Q: What are the two proteins? The target is a dual specificity protein phosphatase family protein from the Terrabacteria group, and the binder is a nanobody, each numbered sequentially along the chain shown.
Target sequence: MNAVRPWLYIGKYSETLDLIGLQHIGIQAILHLVERVTHPNITVLYLPIEDGVPLAHDLLQQGIDFIKLAYQQQRCLLVACGAGISRSATFAIIALKEIEQCSLWDAYTQVKQQHLDTVPHMALWESLCTHYNEPIPYIKLIRYARIQSSMHKEHP
Starting nanobody: EVQLVESGGGLVRAGGSLRLSCAASLRSLKLITLAMGWFRQDPGKEREFVAAISGSGSSTSYPDSVKGRFTISKDNARNAVYLQMNNLKPEDTAVYYCAVGVGYLDTADAAFYWGQGTQVTVSS

Modelled complex:
Amino acid sequence: MNAVRPWLYIGKYSETLDLIGLQHIGIQAILHLVERVTHPNITVLYLPIEDGVPLAHDLLQQGIDFIKLAYQQQRCLLVACGAGISRSATFAIIALKEIEQCSLWDAYTQVKQQHLDTVPHMALWESLCTHYNEPIPYIKLIRYARIQSSMHKEHP
Amino acid sequence: EVQLVESGGGLVRAGGSLRLSCAASLRSLKLITLAMGWFRQDPGKEREFVAAISGSGSSTSYPDSVKGRFTISKDNARNAVYLQMNNLKPEDTAVYYCAVGVGYLDTADAAFYWGQGTQVTVSS
Repeated sequence: MNAVRPWLYIGKYSETLDLIGLQHIGIQAILHLVERVTHPNITVLYLPIEDGVPLAHDLLQQGIDFIKLAYQQQRCLLVACGAGISRSATFAIIALKEIEQCSLWDAYTQVKQQHLDTVPHMALWESLCTHYNEPIPYIKLIRYARIQSSMHKEHP
Repeated sequence: EVQLVESGGGLVRAGGSLRLSCAASLRSLKLITLAMGWFRQDPGKEREFVAAISGSGSSTSYPDSVKGRFTISKDNARNAVYLQMNNLKPEDTAVYYCAVGVGYLDTADAAFYWGQGTQVTVSS
């Protein structure tokens, strides 16, 4: 799992099963987007988000409130879906947008820079653009992702 | 910081009624979907889910042990939640805790904040 901030991690479903790993990092809250997994002393919320489907307003708002509560309580937050690519990245973008009060584009680029596997599905991305009233064509994400991938291939 | 203050506990005879209240103060957060609820705890046991109400107040949840006897309600203007407990039984004796979380608050691991508790004692 990757740190986007000291208080925000993106991960896979398999990583939510490993309590010792979660404790080592200091994860104290998990937003689950595939399946609910519970552990002692970790606060959890499960949102049944379908990848590739527009994000329902009530699920979006529940995720926002969970993120804000975790941040206020200084609980290190993990956002997890199956592969850590689309749904979890979408909510990590939401987390930066809400907590750091930045533009939607800045939130996306910060998440993408820290978690290169970030590829929010178009339906999820368009739902964020509509919610925040920040229209950003999906082609802009595709072009940015190509630049980021090229830079990292040159460094290994 | 959130503070939760319970009131309304006490001693009542079996078959009687009590109404618990919990007032919440939410400093500088605009949380639209907060769930509120009640849990109870016997000495030496884990906290047991009793009742929950969604942030909108449109959805309520109860375990079978209290269904039909207990009713949760919410006053958004006062940021308060209430538990009306009717037809009380000795097995309802416990410390009752108010809780706040997001989504469905039907397990303790969904709660972010807890009150300090209020004692309910039901005599036979």

A: The site on the target combines a helical face, Q61 to Q73, with the strand residues T43, V44 and L45 and nearby loops that include R36, N41 and R75. In the starting model, the nanobody's CDR1 lies against the helical face, while CDR3 reaches both the helices and the strand. The structures are models, and every effect on binding is calculated rather than measured, so whether any of these designs really binds is unknown.

Q: The first design combines three substitutions: S28T and T33A in CDR1, and V102A in CDR3. How does it compare with the starting template?

A: Computed binding goes down sharply, and the template stays as it is. S28 has no steady target contact, but T33 packs on target Q61 and Q62 and hydrogen-bonds to target D65 through both backbone and side chain. V102 packs on target Q62, D65 and F66. The new design has no reliable modelled placement. Alanine removes T33's hydroxyl and trims V102, which may weaken both spots, but the three effects can't be separated.

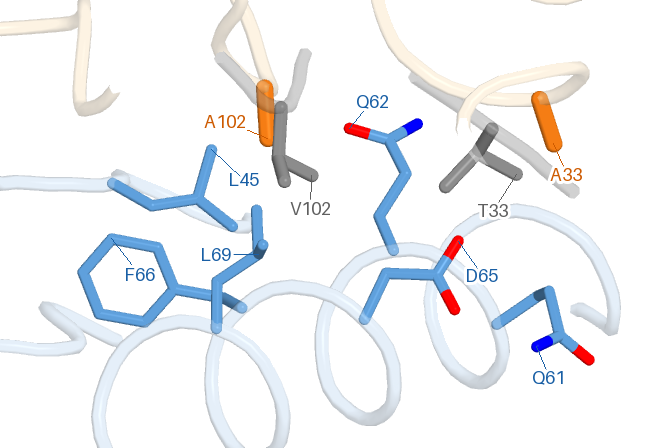
S28T, T33A and V102A design laid onto the earlier pose, showing T33A and V102A near target Q61, Q62, D65 and F66, with old side chains gray, new ones orange and target residues blue. Each close-up shows one of several predicted models, with close polar atoms joined by dashes; the description keeps to bonds found in a majority of the models.

Q: Next, still on the starting template, V102T is paired with Y113K, both in CDR3. What happens?

A: Predicted affinity decreases by a large margin, so neither substitution is kept. V102 offers a hydrophobic side chain to target Q62, D65 and F66, and Y113 packs on target L69 and Q73 while hydrogen-bonding to target Q72. The model no longer settles on a binding pose. Threonine is more polar than valine, and lysine lacks tyrosine's ring; either change could hurt, and the pair doesn't say which matters more.

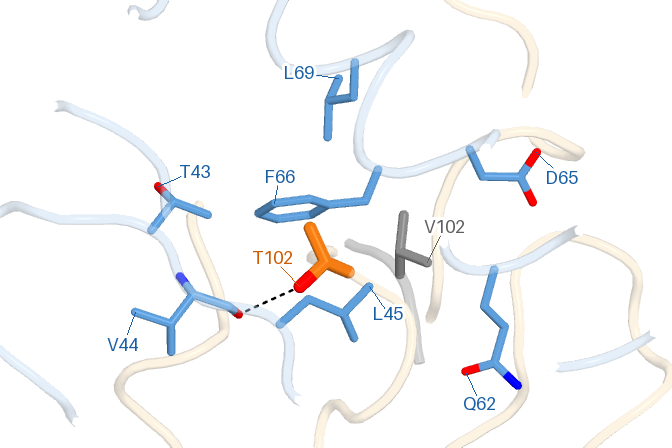
V102T in CDR3, with target Q62, D65, F66 and nearby residues.

Q: What about a single charge in CDR1, L29K?

A: It comes out far behind in the prediction, and the template is unchanged. L29 packs on target Q72. With lysine there, no dependable pose remains from which to read new contacts. The likely problem is replacing a hydrophobic side chain with a charged one.

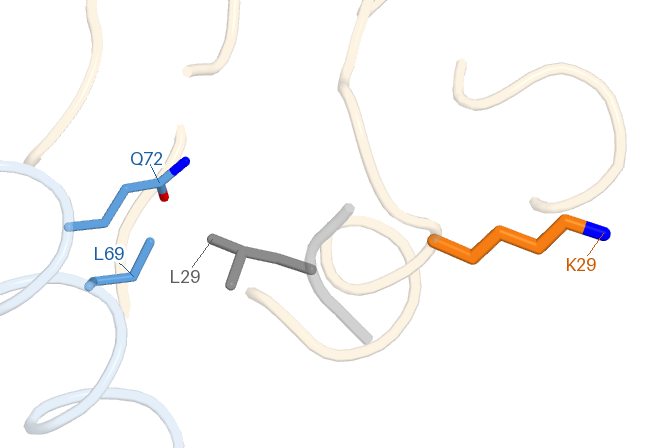
L29K laid onto the earlier pose, beside target L69 and Q72.

Q: F112 in CDR3 touches much of the site. Does F112I, which is still hydrophobic, serve as well?

A: No, it is predicted to destabilize the complex, and F112 stays. The phenylalanine packs on target T43, F66, L69, A70, Q73 and R75, and its backbone hydrogen-bonds to target Q73. The isoleucine version gives no trustworthy pose. Isoleucine is hydrophobic but has no aromatic ring, which suggests that greasiness alone is not enough here.

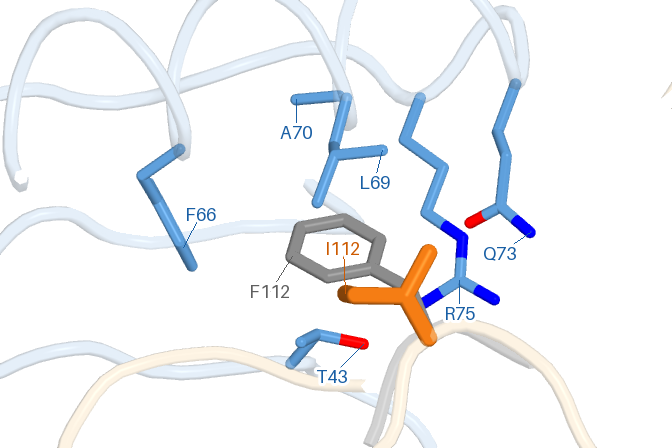
F112I laid onto the earlier pose, among target T43, F66, L69, A70, Q73 and R75.

Q: K30R keeps a positive charge in CDR1. Does the larger head group change anything?

A: Computed binding stays about level, and the template is kept. K30 makes only a marginal contact with target D65, and R30 has no steady contact at all. With the charge conserved and so little contact to lose, a flat result is plausible.

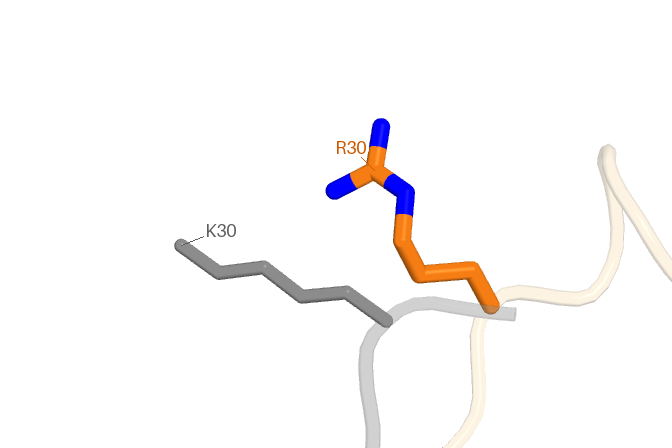
K30R in CDR1, with the old binder laid onto the new pose and no target residue close enough to be drawn.

Q: I32P puts a proline into CDR1, where I32 packs on target Q61 and its backbone hydrogen-bonds to target D65. What does that do?

A: Computed binding goes up, and I32P joins the template. P32 still packs on target Q61, but the backbone hydrogen bond to target D65 is gone. The listed contacts therefore don't explain the gain.

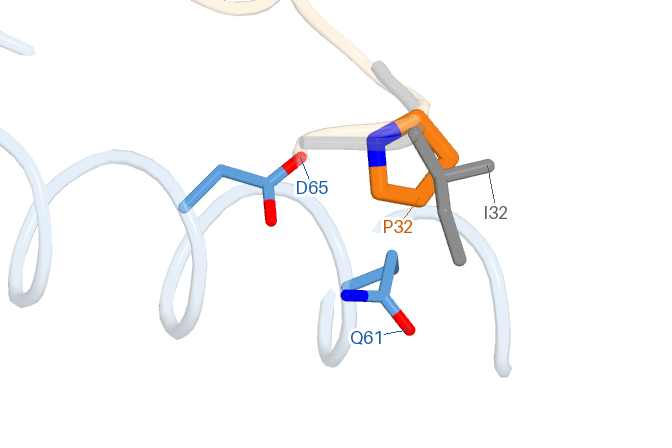
I32P in CDR1, near target Q61 and D65.

Q: With P32 in place, does L34Y add useful aromatic surface in CDR1?

A: It is predicted to destabilize the complex strongly, so L34 remains. The leucine packs on target L69, and the tyrosine version leaves the model without a clear pose. Tyrosine is bulkier and carries a polar hydroxyl, so it may suit this hydrophobic contact poorly.

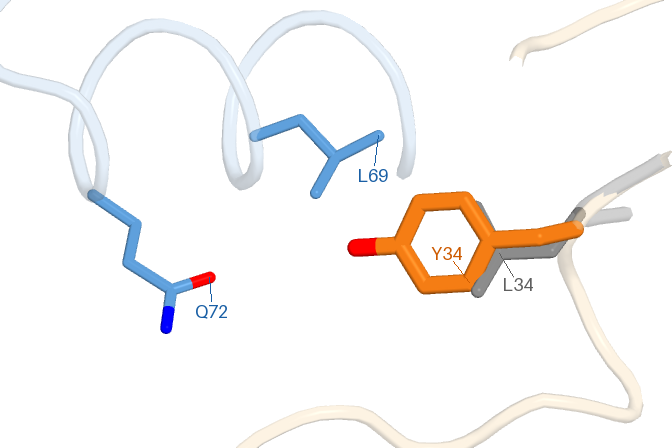
L34Y laid onto the earlier pose, near target L69 and Q72.

Q: Now S28G in CDR1 comes together with A110N in CDR3. Neither original residue does much at the interface. Is the pair worth having?

A: The pair comes out ahead in the prediction, and both substitutions enter the template. G28, like S28, has no steady contact. N110's side chain hydrogen-bonds to the backbone of target V44, where A110 only grazes the strand. Around it, D106 takes over the salt bridge to target R36 from D109, Y104 packs on that arginine, and D109's backbone shifts its hydrogen bond from target V44 to T43. Asparagine's polar side chain plausibly helps, though the pair isn't separated.

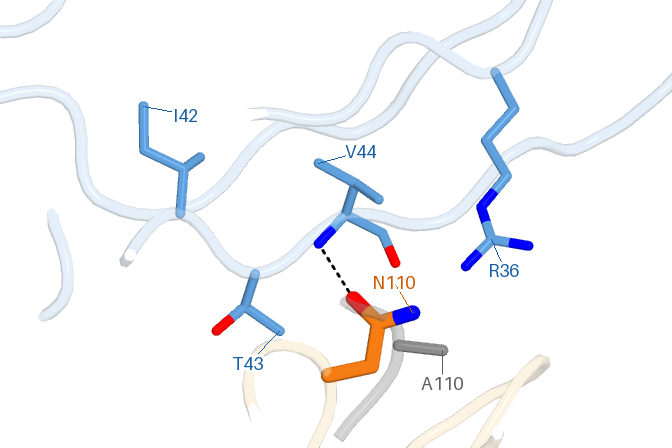
A110N in CDR3, near target R36, I42, T43 and V44.

Q: A108V adds a little bulk to CDR3 at a position that doesn't touch the target. Is it harmless?

A: Not in the model: predicted affinity decreases, and A108 stays. V108 makes no steady contact either, but its neighbours change. Y104 loses its packing on target R36, and the backbone hydrogen bonds from D109 to target T43 and from A111 to target R75 disappear, while F112's backbone gains one to target Q73. The extra bulk may disturb the loop's shape.

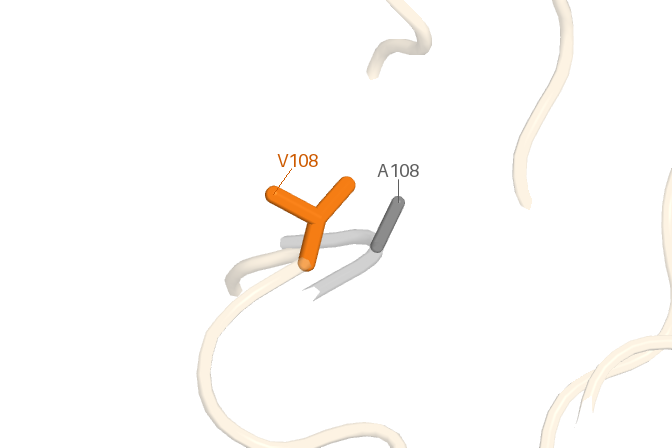
A108V in CDR3, with no target residue close enough to be drawn.

Q: D109G and Y113Q change two CDR3 residues at once. Does the template tolerate that?

A: Computed binding drops heavily, and both originals are retained. D109's backbone hydrogen-bonds to target T43; Y113 packs on target L69 and Q73 and hydrogen-bonds to target Q73. The altered design has no well-defined pose. Glycine removes an acidic side chain and glutamine removes an aromatic ring, but the result can't be assigned to one of them.

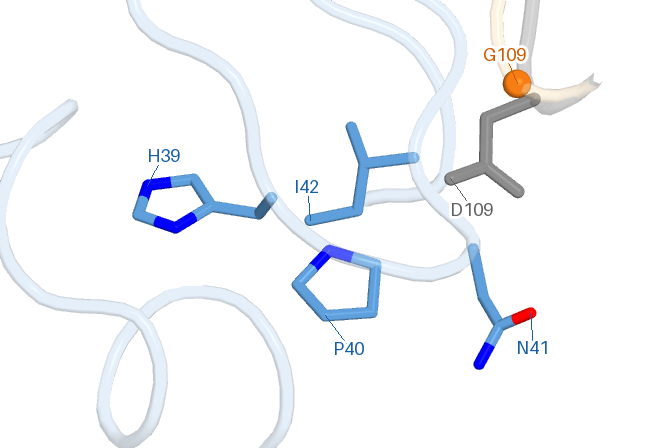
D109G laid onto the earlier pose, near target H39, P40, N41 and I42.

Q: K30R returns, this time with F112Y, which keeps the ring and adds a hydroxyl. Better than isoleucine?

A: The design falls far behind in the prediction, and the template holds. F112 packs on target T43, F66, L69, A70 and R75, while K30 makes only faint contact with the helix. No firm pose emerges for the double change. K30R alone was neutral on the starting template, so F112Y is the likelier culprit, perhaps because its hydroxyl is poorly placed among hydrophobic contacts.

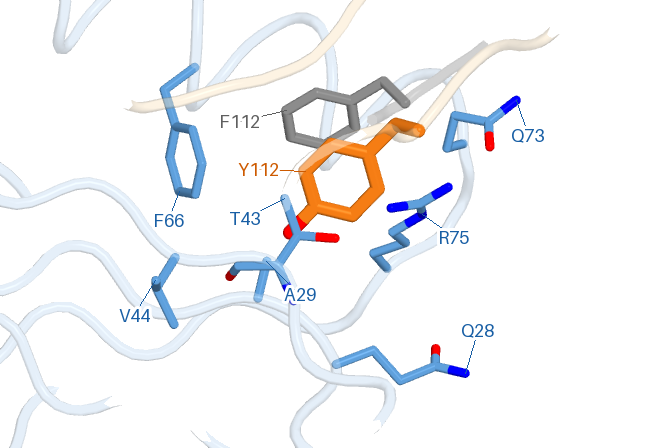
F112Y laid onto the earlier pose, with target T43, V44, F66, Q73 and R75 among the residues drawn.

Q: Y113F does the reverse, removing only a hydroxyl. Does the ring suffice?

A: It is predicted to destabilize the complex, so Y113 is kept. F113 still packs on target L69 and Q73, but the hydrogen bond to target Q73 is lost. The hydroxyl therefore appears to matter alongside the ring. Other contacts move too: Y104 leaves target R36, and D109's backbone pairs with target V44 instead of T43.

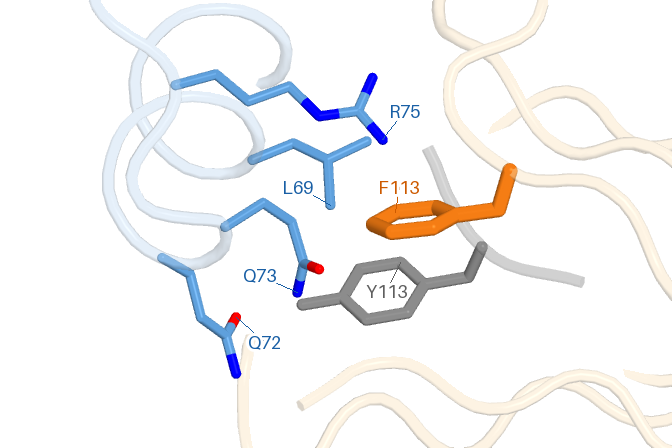
Y113F in CDR3, near target L69, Q72, Q73 and R75.

Q: Three CDR1 substitutions arrive together: L29F, L31F and P32S, the last replacing the proline in the template. What is the outcome?

A: Computed binding goes up, and all three are carried forward. F29 packs on target D65, K68, L69 and Q72, where L29 barely reached Q72. F31 gives up L31's contacts with the helix, and S32 loses P32's packing on target Q61. G28's backbone now hydrogen-bonds to target K68, L34 packs on target D65, and Y113 adds a hydrogen bond to target Q72. The broad aromatic surface of F29 is a plausible source of the gain, but the three aren't tested apart.

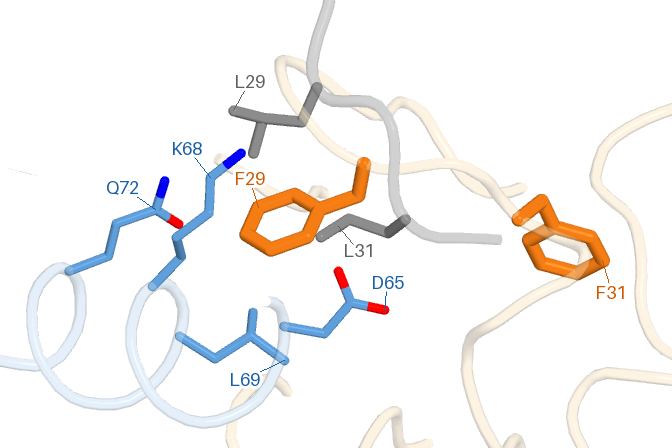
L29F and L31F in CDR1, with the old binder laid onto the new pose near target D65, K68, L69 and Q72.

Q: R27E, F29D and Y113E put three acids on the binder. Could they suit target K68?

A: The model says no: predicted affinity decreases greatly, and the template is unchanged. R27 has no steady contact, but F29 and Y113 both pack on the helix, and Y113 also hydrogen-bonds to target Q72 and Q73. No convincing pose survives. Swapping two aromatic rings for charged side chains probably costs more than any attraction to K68 returns, although the three changes are tested only together.

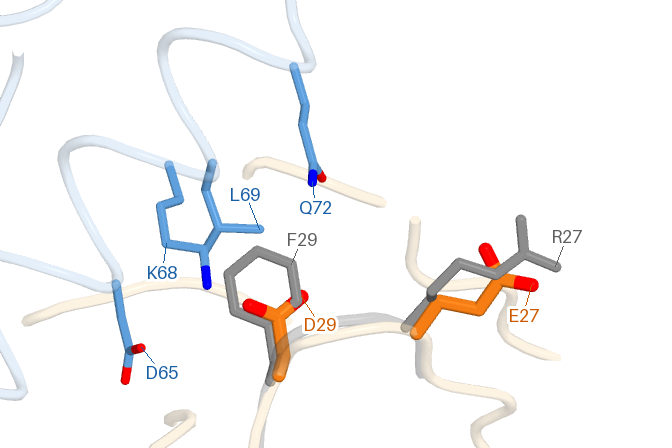
R27E and F29D laid onto the earlier pose, near target D65, K68, L69 and Q72.

Q: Could leucine replace F112, as F112L?

A: It comes out far behind in the prediction, and F112 stays. The phenylalanine packs on target T43, F66, L69, A70, Q73 and R75; the leucine version has no settled pose. As with isoleucine, the missing aromatic ring is the likely loss.

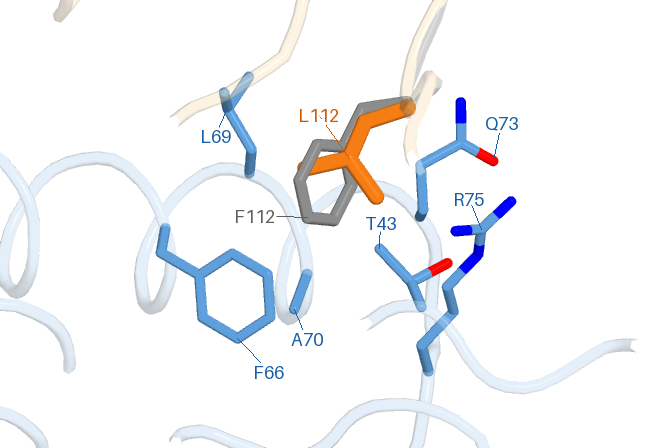
F112L in CDR3, among target T43, F66, L69, A70, Q73 and R75.

Q: T33I in CDR1 is combined with Y104L and Y113S in CDR3. Does extra grease at 33 compensate for losing two tyrosines?

A: No, computed binding falls steeply, and none of the three is kept. The binder adopts a different pose. I33 packs on target K68 and L69 but loses T33's hydrogen bond to target D65. L104 only brushes target Q62, and S113 has no steady contact where Y113 packed and hydrogen-bonded. Loss of the tyrosine at 113 may weigh heavily, but the shares are unresolved.

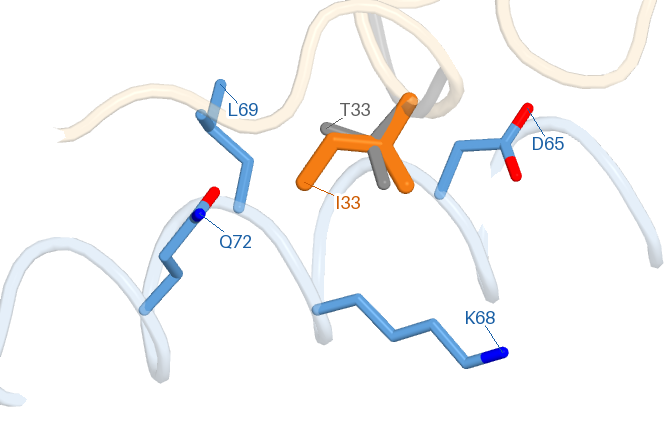
T33I in CDR1, with the old binder laid onto the new pose near target D65, K68, L69 and Q72.

Q: V102A, N110A and F112Y alter three CDR3 contacts together. How does that design fare?

A: It is predicted to destabilize the complex badly, and the template stands. V102 packs on target L45, Q62, D65 and F66, N110's side chain holds the backbone of target V44, and F112 fills its usual place. The changed design yields no usable pose. All three lose or alter a fitted side chain, so this result alone assigns no blame.

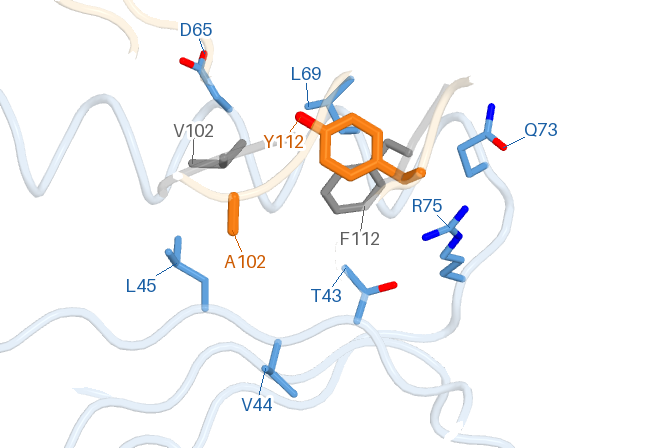
V102A and F112Y laid onto the earlier pose, with target T43, V44, L45, D65, L69, Q73 and R75.

Q: And V102A with N110A, leaving F112 alone?

A: Predicted affinity still decreases, but less severely, and the template is kept. A102 retains packing on target D65 and F66 but loses L45 and Q62. A110 loses the hydrogen bond to target V44. The smaller, less polar side chains plausibly account for the drop, without showing which matters more. Compared with the previous design, this one isolates F112Y as a further cost.

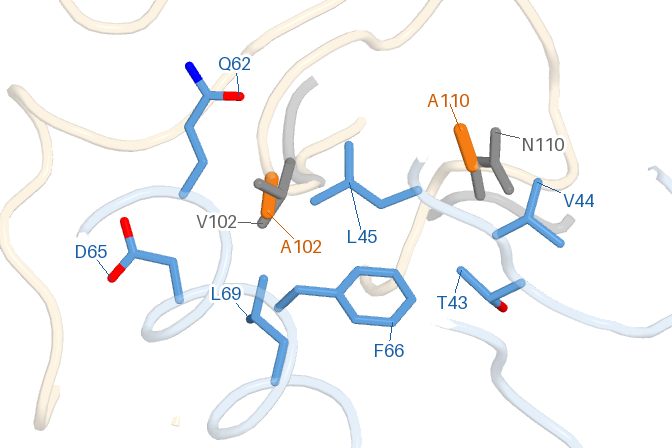
V102A and N110A in CDR3, near target T43, V44, L45, Q62, D65 and F66.

Q: Which design is best overall, then?

A: The template carrying S28G, L29F, L31F, I32S and A110N, which is predicted to bind far better than the start.
Best design: EVQLVESGGGLVRAGGSLRLSCAASLRGFKFSTLAMGWFRQDPGKEREFVAAISGSGSSTSYPDSVKGRFTISKDNARNAVYLQMNNLKPEDTAVYYCAVGVGYLDTADNAFYWGQGTQVTVSS

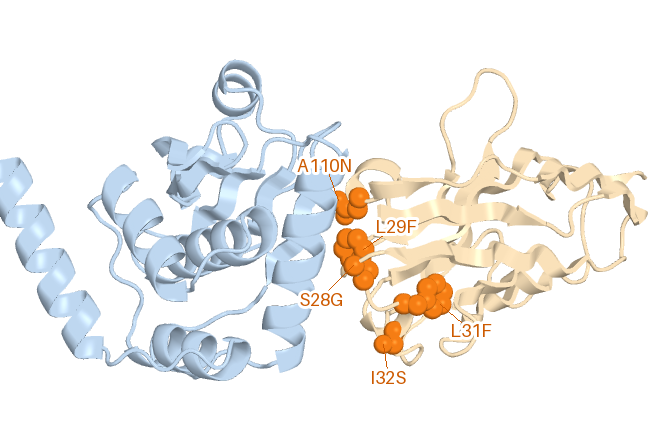
The whole final complex, with the target pale blue, the binder pale orange and the side chains that differ from the start as orange spheres.

Q: What does this target want from a binder?

A: The predictions favor an aromatic, hydrophobic anchor at F112, set among target F66, L69, A70 and their neighbours. Isoleucine and leucine fail there, and tyrosine does too. Position 113 favors tyrosine, whose ring packs on target L69 and Q73 and whose hydroxyl appears to count; phenylalanine is worse, and lysine, glutamine, glutamate and serine all appear in losing combinations.

In CDR1, position 29 favors a hydrophobic side chain against the helix, with phenylalanine making the broadest contact, though its gain came with other changes. Charge there is best avoided. Leucine suits 34 better than tyrosine. T33, with its hydrogen bond to target D65, looks worth keeping, but its replacements were never tested alone.

In CDR3, V102 favors a hydrophobic side chain larger than alanine, and N110 a polar one that can reach the backbone of target V44; both lessons rest on combined changes. An acid facing target R36, supplied by D106 in the best model, is a sensible feature to retain, though D106 itself was never varied. A108 should stay small, because even a residue that doesn't touch the target can upset the loop that does.